Mutating a nanobody against a bacterial sulfurtransferase

The target was a sulfurtransferase from Gammaproteobacteria, possibly one domain of a larger protein. Its binding site combined an acidic patch with a stretch of hydrophobic side chains.

Target sequence: MIIPASDLITAAKSNCDCLDHVQAKLFFDRNEDTIVIDVREPKEAESSKLKESVNIPRGLLEMKIMDICDKHDAPILVHCKTGGRASLSANTLQIMGYSNVHVIVADYDDLKMTFG

Starting nanobody: QVQLVESGGGLVQAGGSLRLSCAASGSIIVILKSGWYRQAPGKERELVAAIGRRGRTDYADSVKGRFTISRDNAKNTVYLQMNSLKPEDTAVYYCNFDLIRKRGSLPLRGDYWGKGTPVTVSS

Folding the sequences together gives this model.
């Protein structure tokens, strides 16, 4: 039996602190050191990105995250287009030992309007 | 690559004012923190003032009330307004940026320092 992607994402979200776009903005504003990671593909980020975000495609995240964030308790917000890829990414970061990872579960257009 | 250009130093009499500026240029994605350090001859480099990405400031006790850090995000520039200068403020002043730049298509965080701007305060 092959597990559907939706089941994998549902499980990942249950292991993560999930925020909508309003909650994510409040978190960002309260935590000056927050690193916002966009795990979308480069072409998606080239067409539109959040002003304060840093793009690391999901497929490279584990290999590159320490180049920008080497403190285990640093506040991290992870987003993608809708939250699926971000949820899977957050679980991997938690396995690596990042203890302060939060997933933005929101449509990118809403997130863009809120973050700018 | 990231380049820092400092300006505004020089010789000033005690009680006078100077305004330092430092502009960062290159493939910058985000500036996380910027600030000014200083080093007098024979002494260690010390923090003077820092400003965070959302505007939170931090000052050395010796300069509180006399120095003001500010920034212009559109120009990637940080400023230090130095008022009521004392001979003890004589030092080389260095700007510093903690920032994420683009290396190829991928981000890389680094700590970048200016070349230094001499400030001399005569009595």
């Amino acid at each position: 039996m092959i597990i559907p992607a939706s089941d994998l994402i549902t499980a990942a979200k249950s292991n993560c602190d999930c925020l909508d776009h309003v909650q994510a903005k409040l978190f960002f504003d309260r935590n000056e050191d927050t690193i916002v990671i966009d795990v979308r593909e480069p072409k998606e980020a080239e067409s539109s990105k959040l002003k304060e975000s840093v793009n690391i495609p999901r497929g490279l995240l584990e290999m590159k995250i320490m180049d920008i964030c080497d403190k285990h308790d640093a506040p991290i917000l992870v987003h993608c287009k809708t939250g699926g890829r971000a949820s899977l990414s957050a679980n991997t970061l938690q396995i690596m030992g990042y203890s302060n990872v939060h997933v933005i579960v929101a449509d990118y257009d809403d997130l863009k309007m809120t973050f700018g | 690559q990231v380049q820092l250009v400092e300006s505004g130093g020089g010789l000033v009499q005690a009680g006078g004012s100077l305004r330092l500026s430092c502009a960062a240029s290159g493939s910058i994605i985000v500036i996380l923190k910027s600030g000014w350090y200083r080093q007098a001859p024979g002494k260690e480099r010390e923090l003077v003032a820092a400003i965070g990405r959302r505007g939170r400031t931090d000052y050395a006790d010796s300069v509180k009330g006399r120095f003001t850090i500010s920034r212009d995000n559109a120009k990637n520039t940080v400023y230090l307004q130095m008022n009521s200068l004392k001979p003890e403020d004589t030092a080389v002043y260095y700007c510093n940026f903690d920032l994420i730049r683009k290396r190829g298509s991928l981000p890389l965080r680094g700590d970048y320092w200016g070349k230094g701007t001499p400030v001399t305060v005569s009595s």

All structures and outcomes described here were computed, and none has been tested in the laboratory.

At the start, the binder's CDR2 loop set R53, R54 and R56 against the patch formed by target F28, D29, E32 and E52. CDR1 rested on target I35 and V54, while CDR3 covered target V54, I56, L60, K64, D67 and I68. Each step mutated the best design so far, called the incumbent, and was compared with it. Mutations were carried forward only when a variant became the new incumbent.

Step 1. R53K replaced a CDR2 arginine that lay against target F28, hydrogen-bonded to target E32 and T34, and formed a salt bridge with target E52. Predicted affinity decreased. Lysine kept the packing and hydrogen bonds but lost the salt bridge, and binder L32 lost contact with target I35. Positive charge alone seemed insufficient, perhaps because the bridge needed arginine's longer reach.

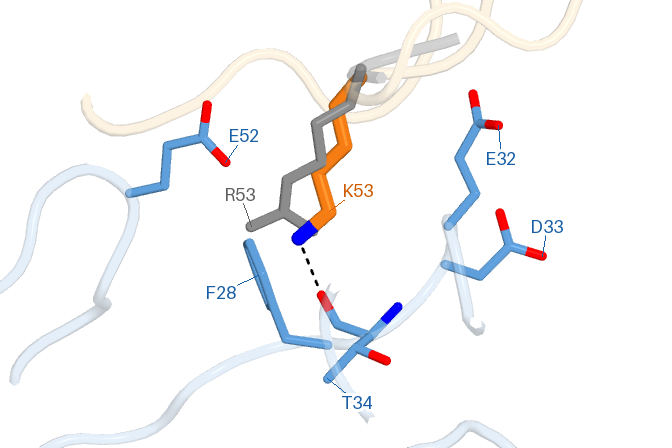
R53K beside target F28, E32, T34 and E52, with the old side chain gray, the new one orange and target residues blue. Throughout, dashed lines are the polar contacts of just the one model drawn; a bond that most other predictions lack is treated as absent in the text.

Step 2. G52H, R53Y and R56N changed CDR2, where the glycine grazed target E32 and the arginines paired with target E52 and E32, respectively. The variant ranked far worse. It could not be placed reliably on the target. Lost charge pairing or added bulk could have been responsible.

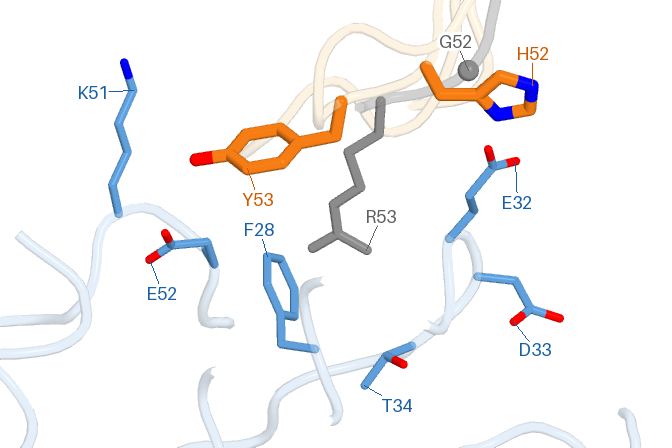
R53Y and G52H near target F28, E32, T34 and E52.

Step 3. G52P and R54E altered the glycine beside target E32 and an arginine that touched target F28, D29 and E32, making a salt bridge with that aspartate. The predicted effect was strongly negative, and no dependable binding mode emerged. Glutamate may have been repelled by the acidic patch, while proline may have distorted the loop.

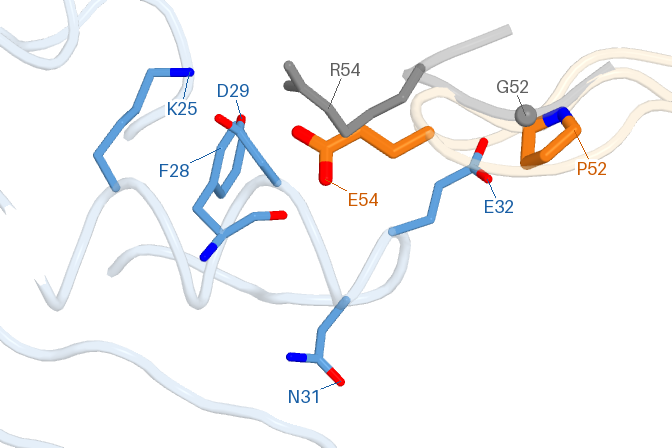
R54E and G52P, overlaid on the earlier design's pose, with target K25, F28, D29 and E32.

Step 4. R53E reversed the charge facing target E52, and R109Y replaced a CDR3 arginine that hydrogen-bonded to the backbone of target D67 and I68. Predicted affinity decreased sharply, leaving the binder's position uncertain. Setting one acid against another was plausibly unfavorable, but this step could not separate the two mutations.

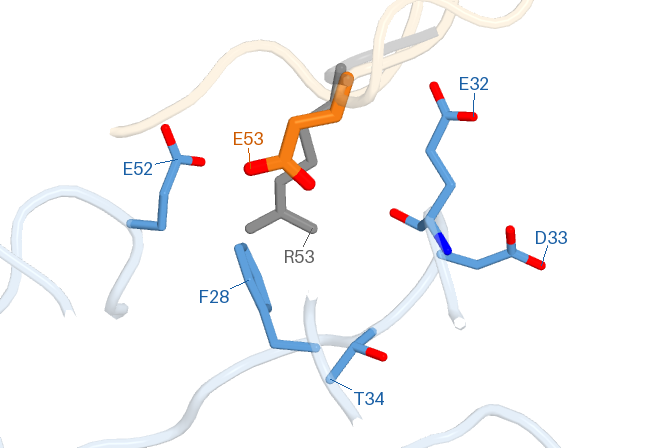
R53E, overlaid on the earlier design's pose, with target F28, E32 and E52.

Step 5. R109Y was made alone, replacing the arginine that lay against target I68 and bonded to the backbone there. This variant was far inferior by the score and had no convincing docked arrangement. The tyrosine was therefore damaging by itself, possibly because a rigid, neutral ring could not reproduce the fit of a flexible, charged chain.

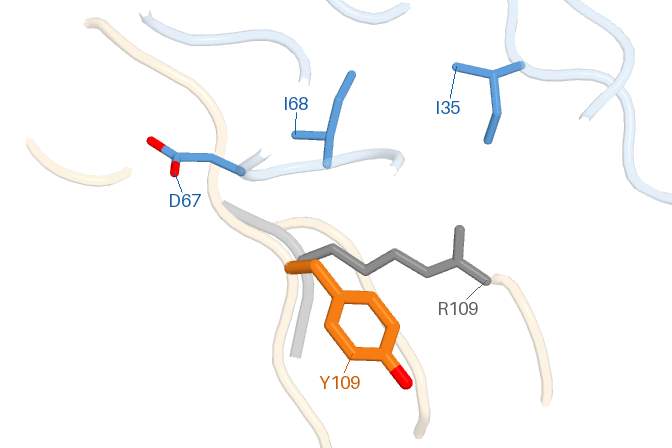
R109Y beside target I35, D67 and I68.

Step 6. L106W, P107W and R109N changed CDR3. The leucine had touched target L60 and K64, the proline target V54, I56 and I68, and the arginine target D67 and I68. The combination was predicted to impair binding severely, and its contacts could not be assigned. Adjacent tryptophans may have been too bulky, and removing proline may have loosened the loop.

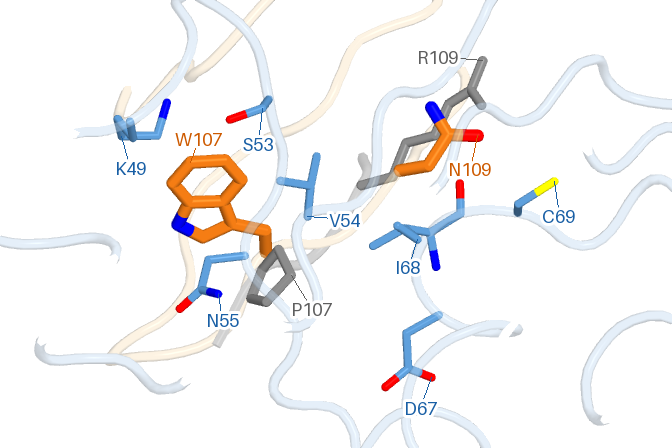
P107W and R109N near target V54, N55, D67 and I68.

Step 7. I29F, R54S and R101D replaced an isoleucine resting on target V54, the arginine paired with target D29, and an arginine with no persistent target contact. The design ranked far below the incumbent, with no trustworthy placement. A likely contributor was the loss of positive charge against an acidic site, although no mutation was isolated.

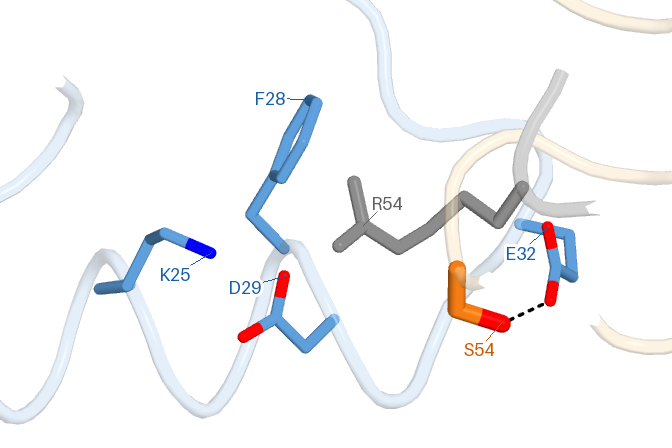
R54S beside target K25, F28, D29 and E32.

Step 8. L106V shortened the CDR3 leucine that touched target L60 and K64. Predicted affinity was essentially unchanged, and the incumbent stayed. Valine still met target K64 but no longer reached L60, suggesting that the latter contact contributed little.

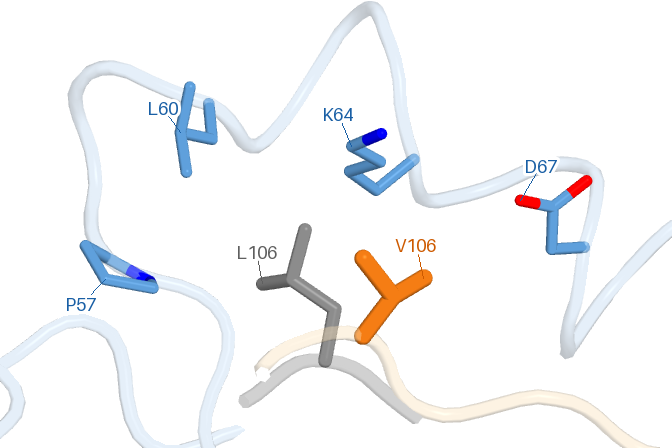
L106V near target P57, L60, K64 and D67.

Step 9. G52K and P107M replaced the glycine near target E32 and the proline seated on target V54, I56 and I68. The predicted effect was large and negative, and the complex was poorly defined. Methionine kept the hydrophobic character but lacked proline's backbone restraint, which may have mattered. Alternatively, lysine may have been too long for the glycine's place.

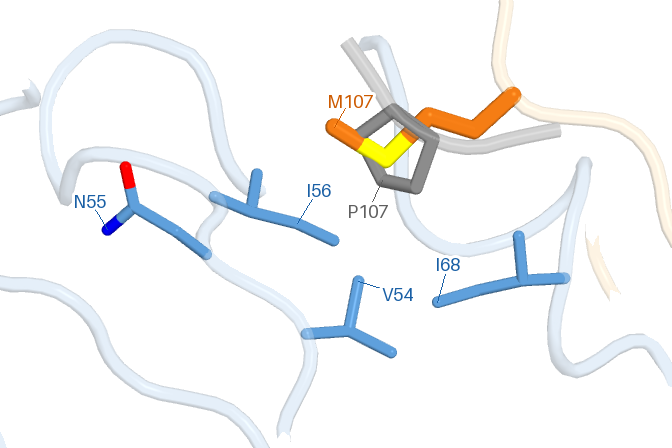
P107M beside target V54, N55, I56 and I68.

Step 10. I29F and R109F put aromatic rings where the binder had touched target V54 and target D67 and I68, respectively. The variant ranked far worse and yielded no reliable interface. Its resemblance to step 5 suggested that binder position 109 tolerated rings poorly, though I29F could also have contributed.

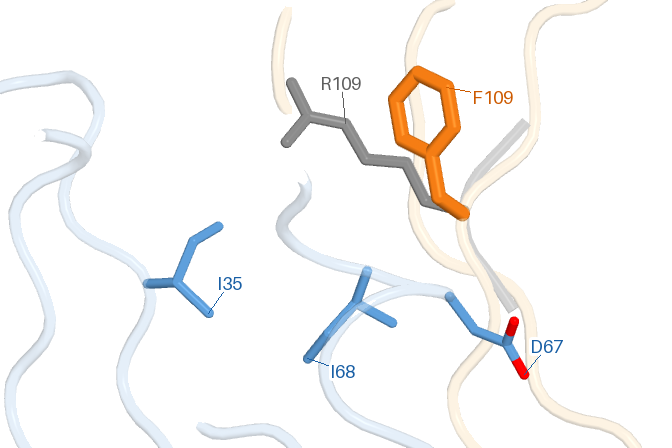
R109F, overlaid on the earlier design's pose, with target I35, D67 and I68.

Step 11. V30L, R53L and R109K changed a valine in light contact with target E52 and V54, the arginine bridging to target E52, and the arginine on target I68. A steep decrease in predicted affinity followed, with the binding geometry unresolved. Leucine could not have preserved the salt bridge, but the share of each mutation remained unknown.

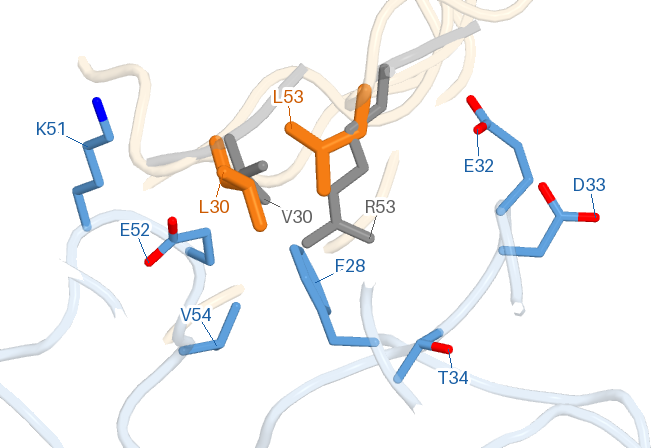
R53L and V30L near target F28, E32, E52 and V54.

Step 12. I29D put an acid in place of the CDR1 isoleucine that rested on target V54. Predicted affinity increased, and the variant became the incumbent. Aspartate touched the same valine, so the contacts did not explain the gain. Attraction to nearby target K49 was one possibility.

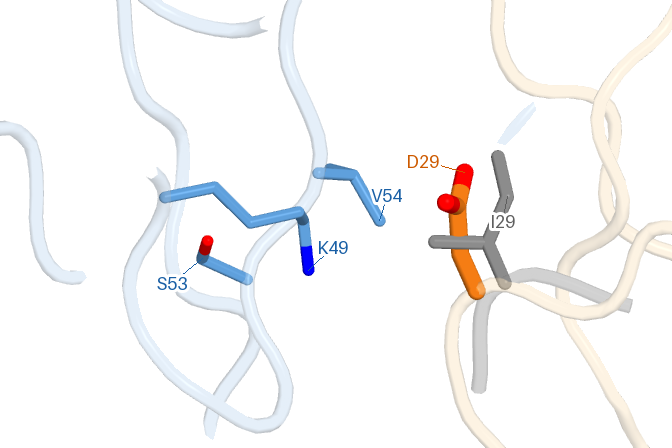
I29D beside target K49, S53 and V54.

Step 13. R54K and P107V replaced an arginine that now lay against target F28 and E32 and a proline touching target V54, N55, I56 and I68. The result was far inferior by the score. Lysine formed a salt bridge with target D29, but valine retained only target I68. Binder D29, V30 and L106 also lost their packing against target V54, E52 and L60, respectively. This pattern pointed to the missing proline without proving it responsible.

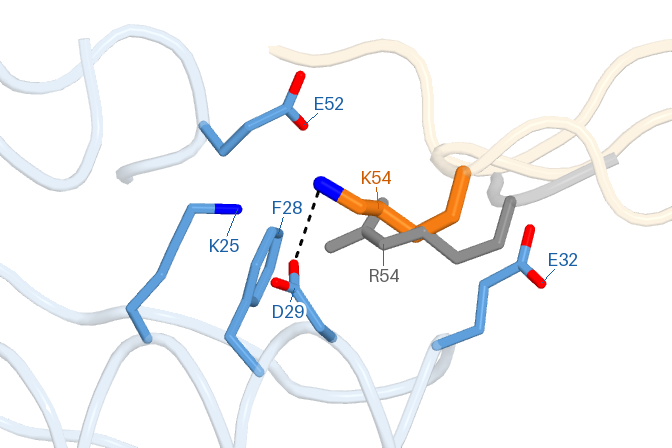
R54K near target K25, F28, D29, E32 and E52.

Step 14. R101E and L108F changed a CDR3 arginine with no lasting target contact and a leucine lying against target D67. The pair was predicted to improve binding, and both mutations were carried forward. Glutamate made no stable contact and phenylalanine only brushed target I68, so the benefit was probably indirect. Binder D29 gained a salt bridge with target K49, binder S105 met target P42, and the backbone of binder P107 hydrogen-bonded to target K64. In exchange, binder L106 left target K64, and binder R53 and R109 lost hydrogen bonds to the backbone of target E52 and D67, respectively.

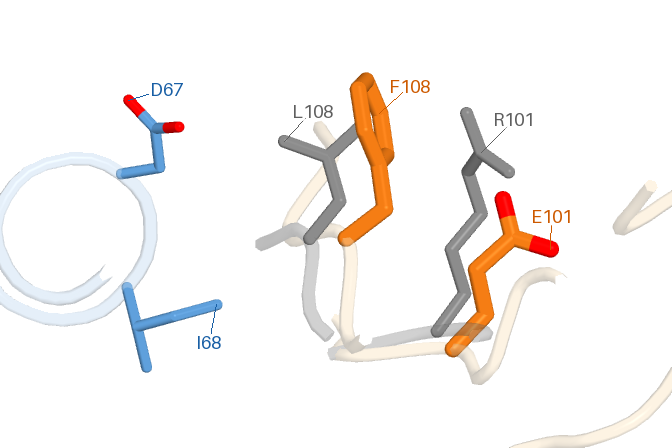
L108F and R101E with target D67 and I68.

Step 15. K102W replaced a CDR3 lysine that only skimmed target E46. Predicted affinity decreased greatly. Tryptophan found no consistent partner, and so small a change in contacts did not account for the result. The lysine may have supported the loop's shape or supplied longer-range attraction.

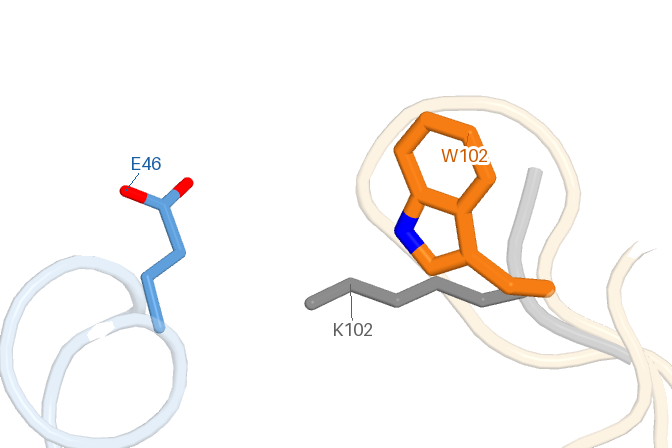
K102W with target E46.

Step 16. L32N and R53P replaced the CDR1 leucine on target I35 and the arginine engaging target F28, E32, T34 and E52. The variant ranked much worse. Asparagine lost hold of the target, and proline merely leaned on target E32, as binder R56 now did too. Binder V30 and R54 also lost their interactions with target E52. Both mutations plausibly hurt, one removing hydrophobic packing and the other a polar network.

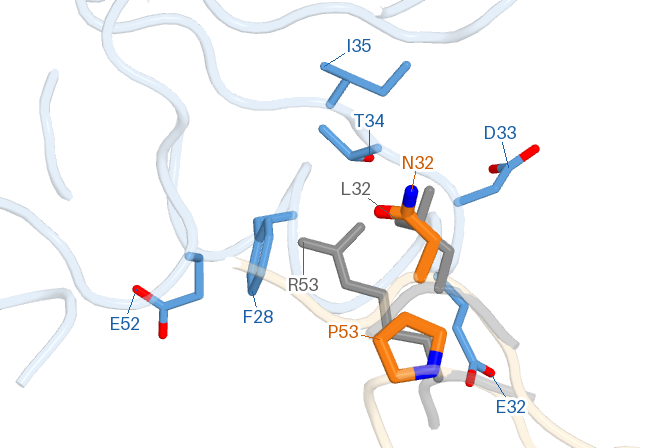
R53P and L32N near target F28, E32, T34, I35 and E52.

Step 17. D29I restored the original isoleucine in place of the aspartate paired with target K49, while F108A removed a ring that grazed target I68. The predicted effect was negative. Both new side chains made only glancing contacts, the salt bridge disappeared, and binder S105 left target P42. Together with step 12, this supported an acid at binder position 29, although F108A may have shared the cost.

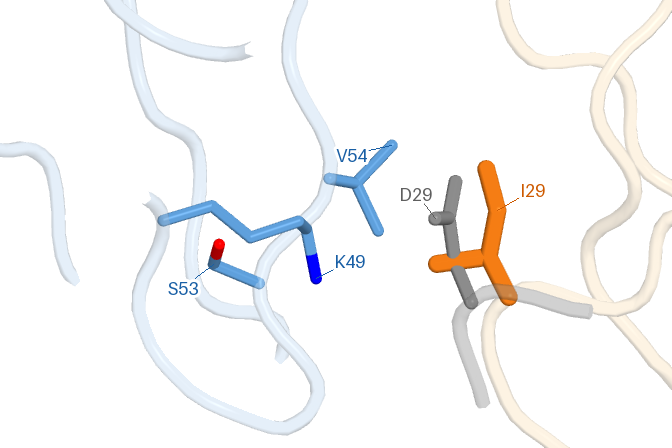
D29I beside target K49, S53 and V54.

Step 18. L32F, G52S and R54K replaced the leucine on target I35, the glycine near target E32, and an arginine then contacting target F28, E32 and E52. The variant ranked better and became the incumbent. Phenylalanine covered target D33 as well as I35, serine hydrogen-bonded to target E32, and lysine formed a salt bridge with target D29. Binder L106 regained target K64, and binder F108 met target D67. Binder R109 traded its hydrogen bond to target I68 for one to D67, and binder S105 left target P42. Broader packing and the serine's new bond probably helped, but no single mutation could be credited.

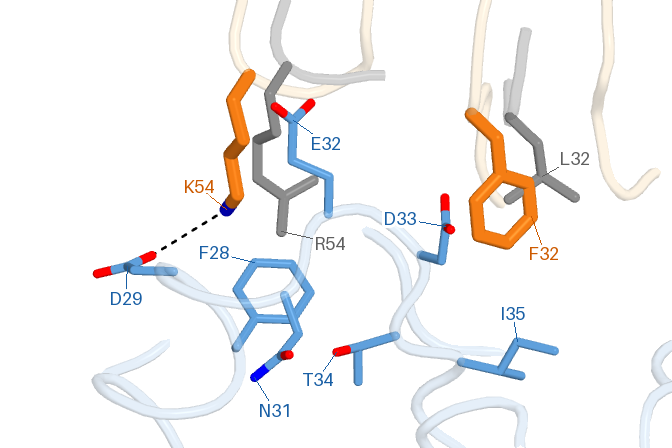
R54K and L32F near target F28, D29, E32, D33 and I35.

The best design overall came from step 18. It carried I29D, L32F, G52S, R54K, R101E and L108F, ranked far better than the start, and had a confidently predicted interface.

Final nanobody: QVQLVESGGGLVQAGGSLRLSCAASGSIDVIFKSGWYRQAPGKERELVAAISRKGRTDYADSVKGRFTISRDNAKNTVYLQMNSLKPEDTAVYYCNFDLIEKRGSLPFRGDYWGKGTPVTVSS

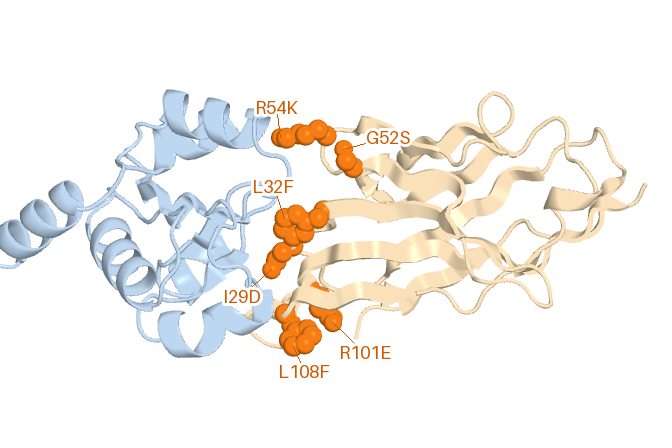
The whole final complex, with the target pale blue, the binder pale orange and side chains that differ from the start as orange spheres.

Against the target's acidic patch, the predictions favored a positively charged CDR2. Binder position 53 preferred arginine even to lysine, position 54 accepted either, and binder R56 paired with target E32. A small residue suited binder position 52, where serine could donate a hydrogen bond. In CDR1 they favored aspartate at position 29, near target K49, and a hydrophobic side chain at position 32, over target I35.

In CDR3, the favored designs kept I100 and P107 against the hydrophobic surface around target V54 and I68, with R109 beside target D67 and I68. Binder position 106 tolerated valine as well as leucine, and binder E101 and F108 were favored as a pair. The clearest mutations to avoid were R109Y and K102W, each strongly disfavored alone. The predictions also argued against replacing binder P107 or putting acids or prolines into CDR2, though that evidence came only from combined mutations.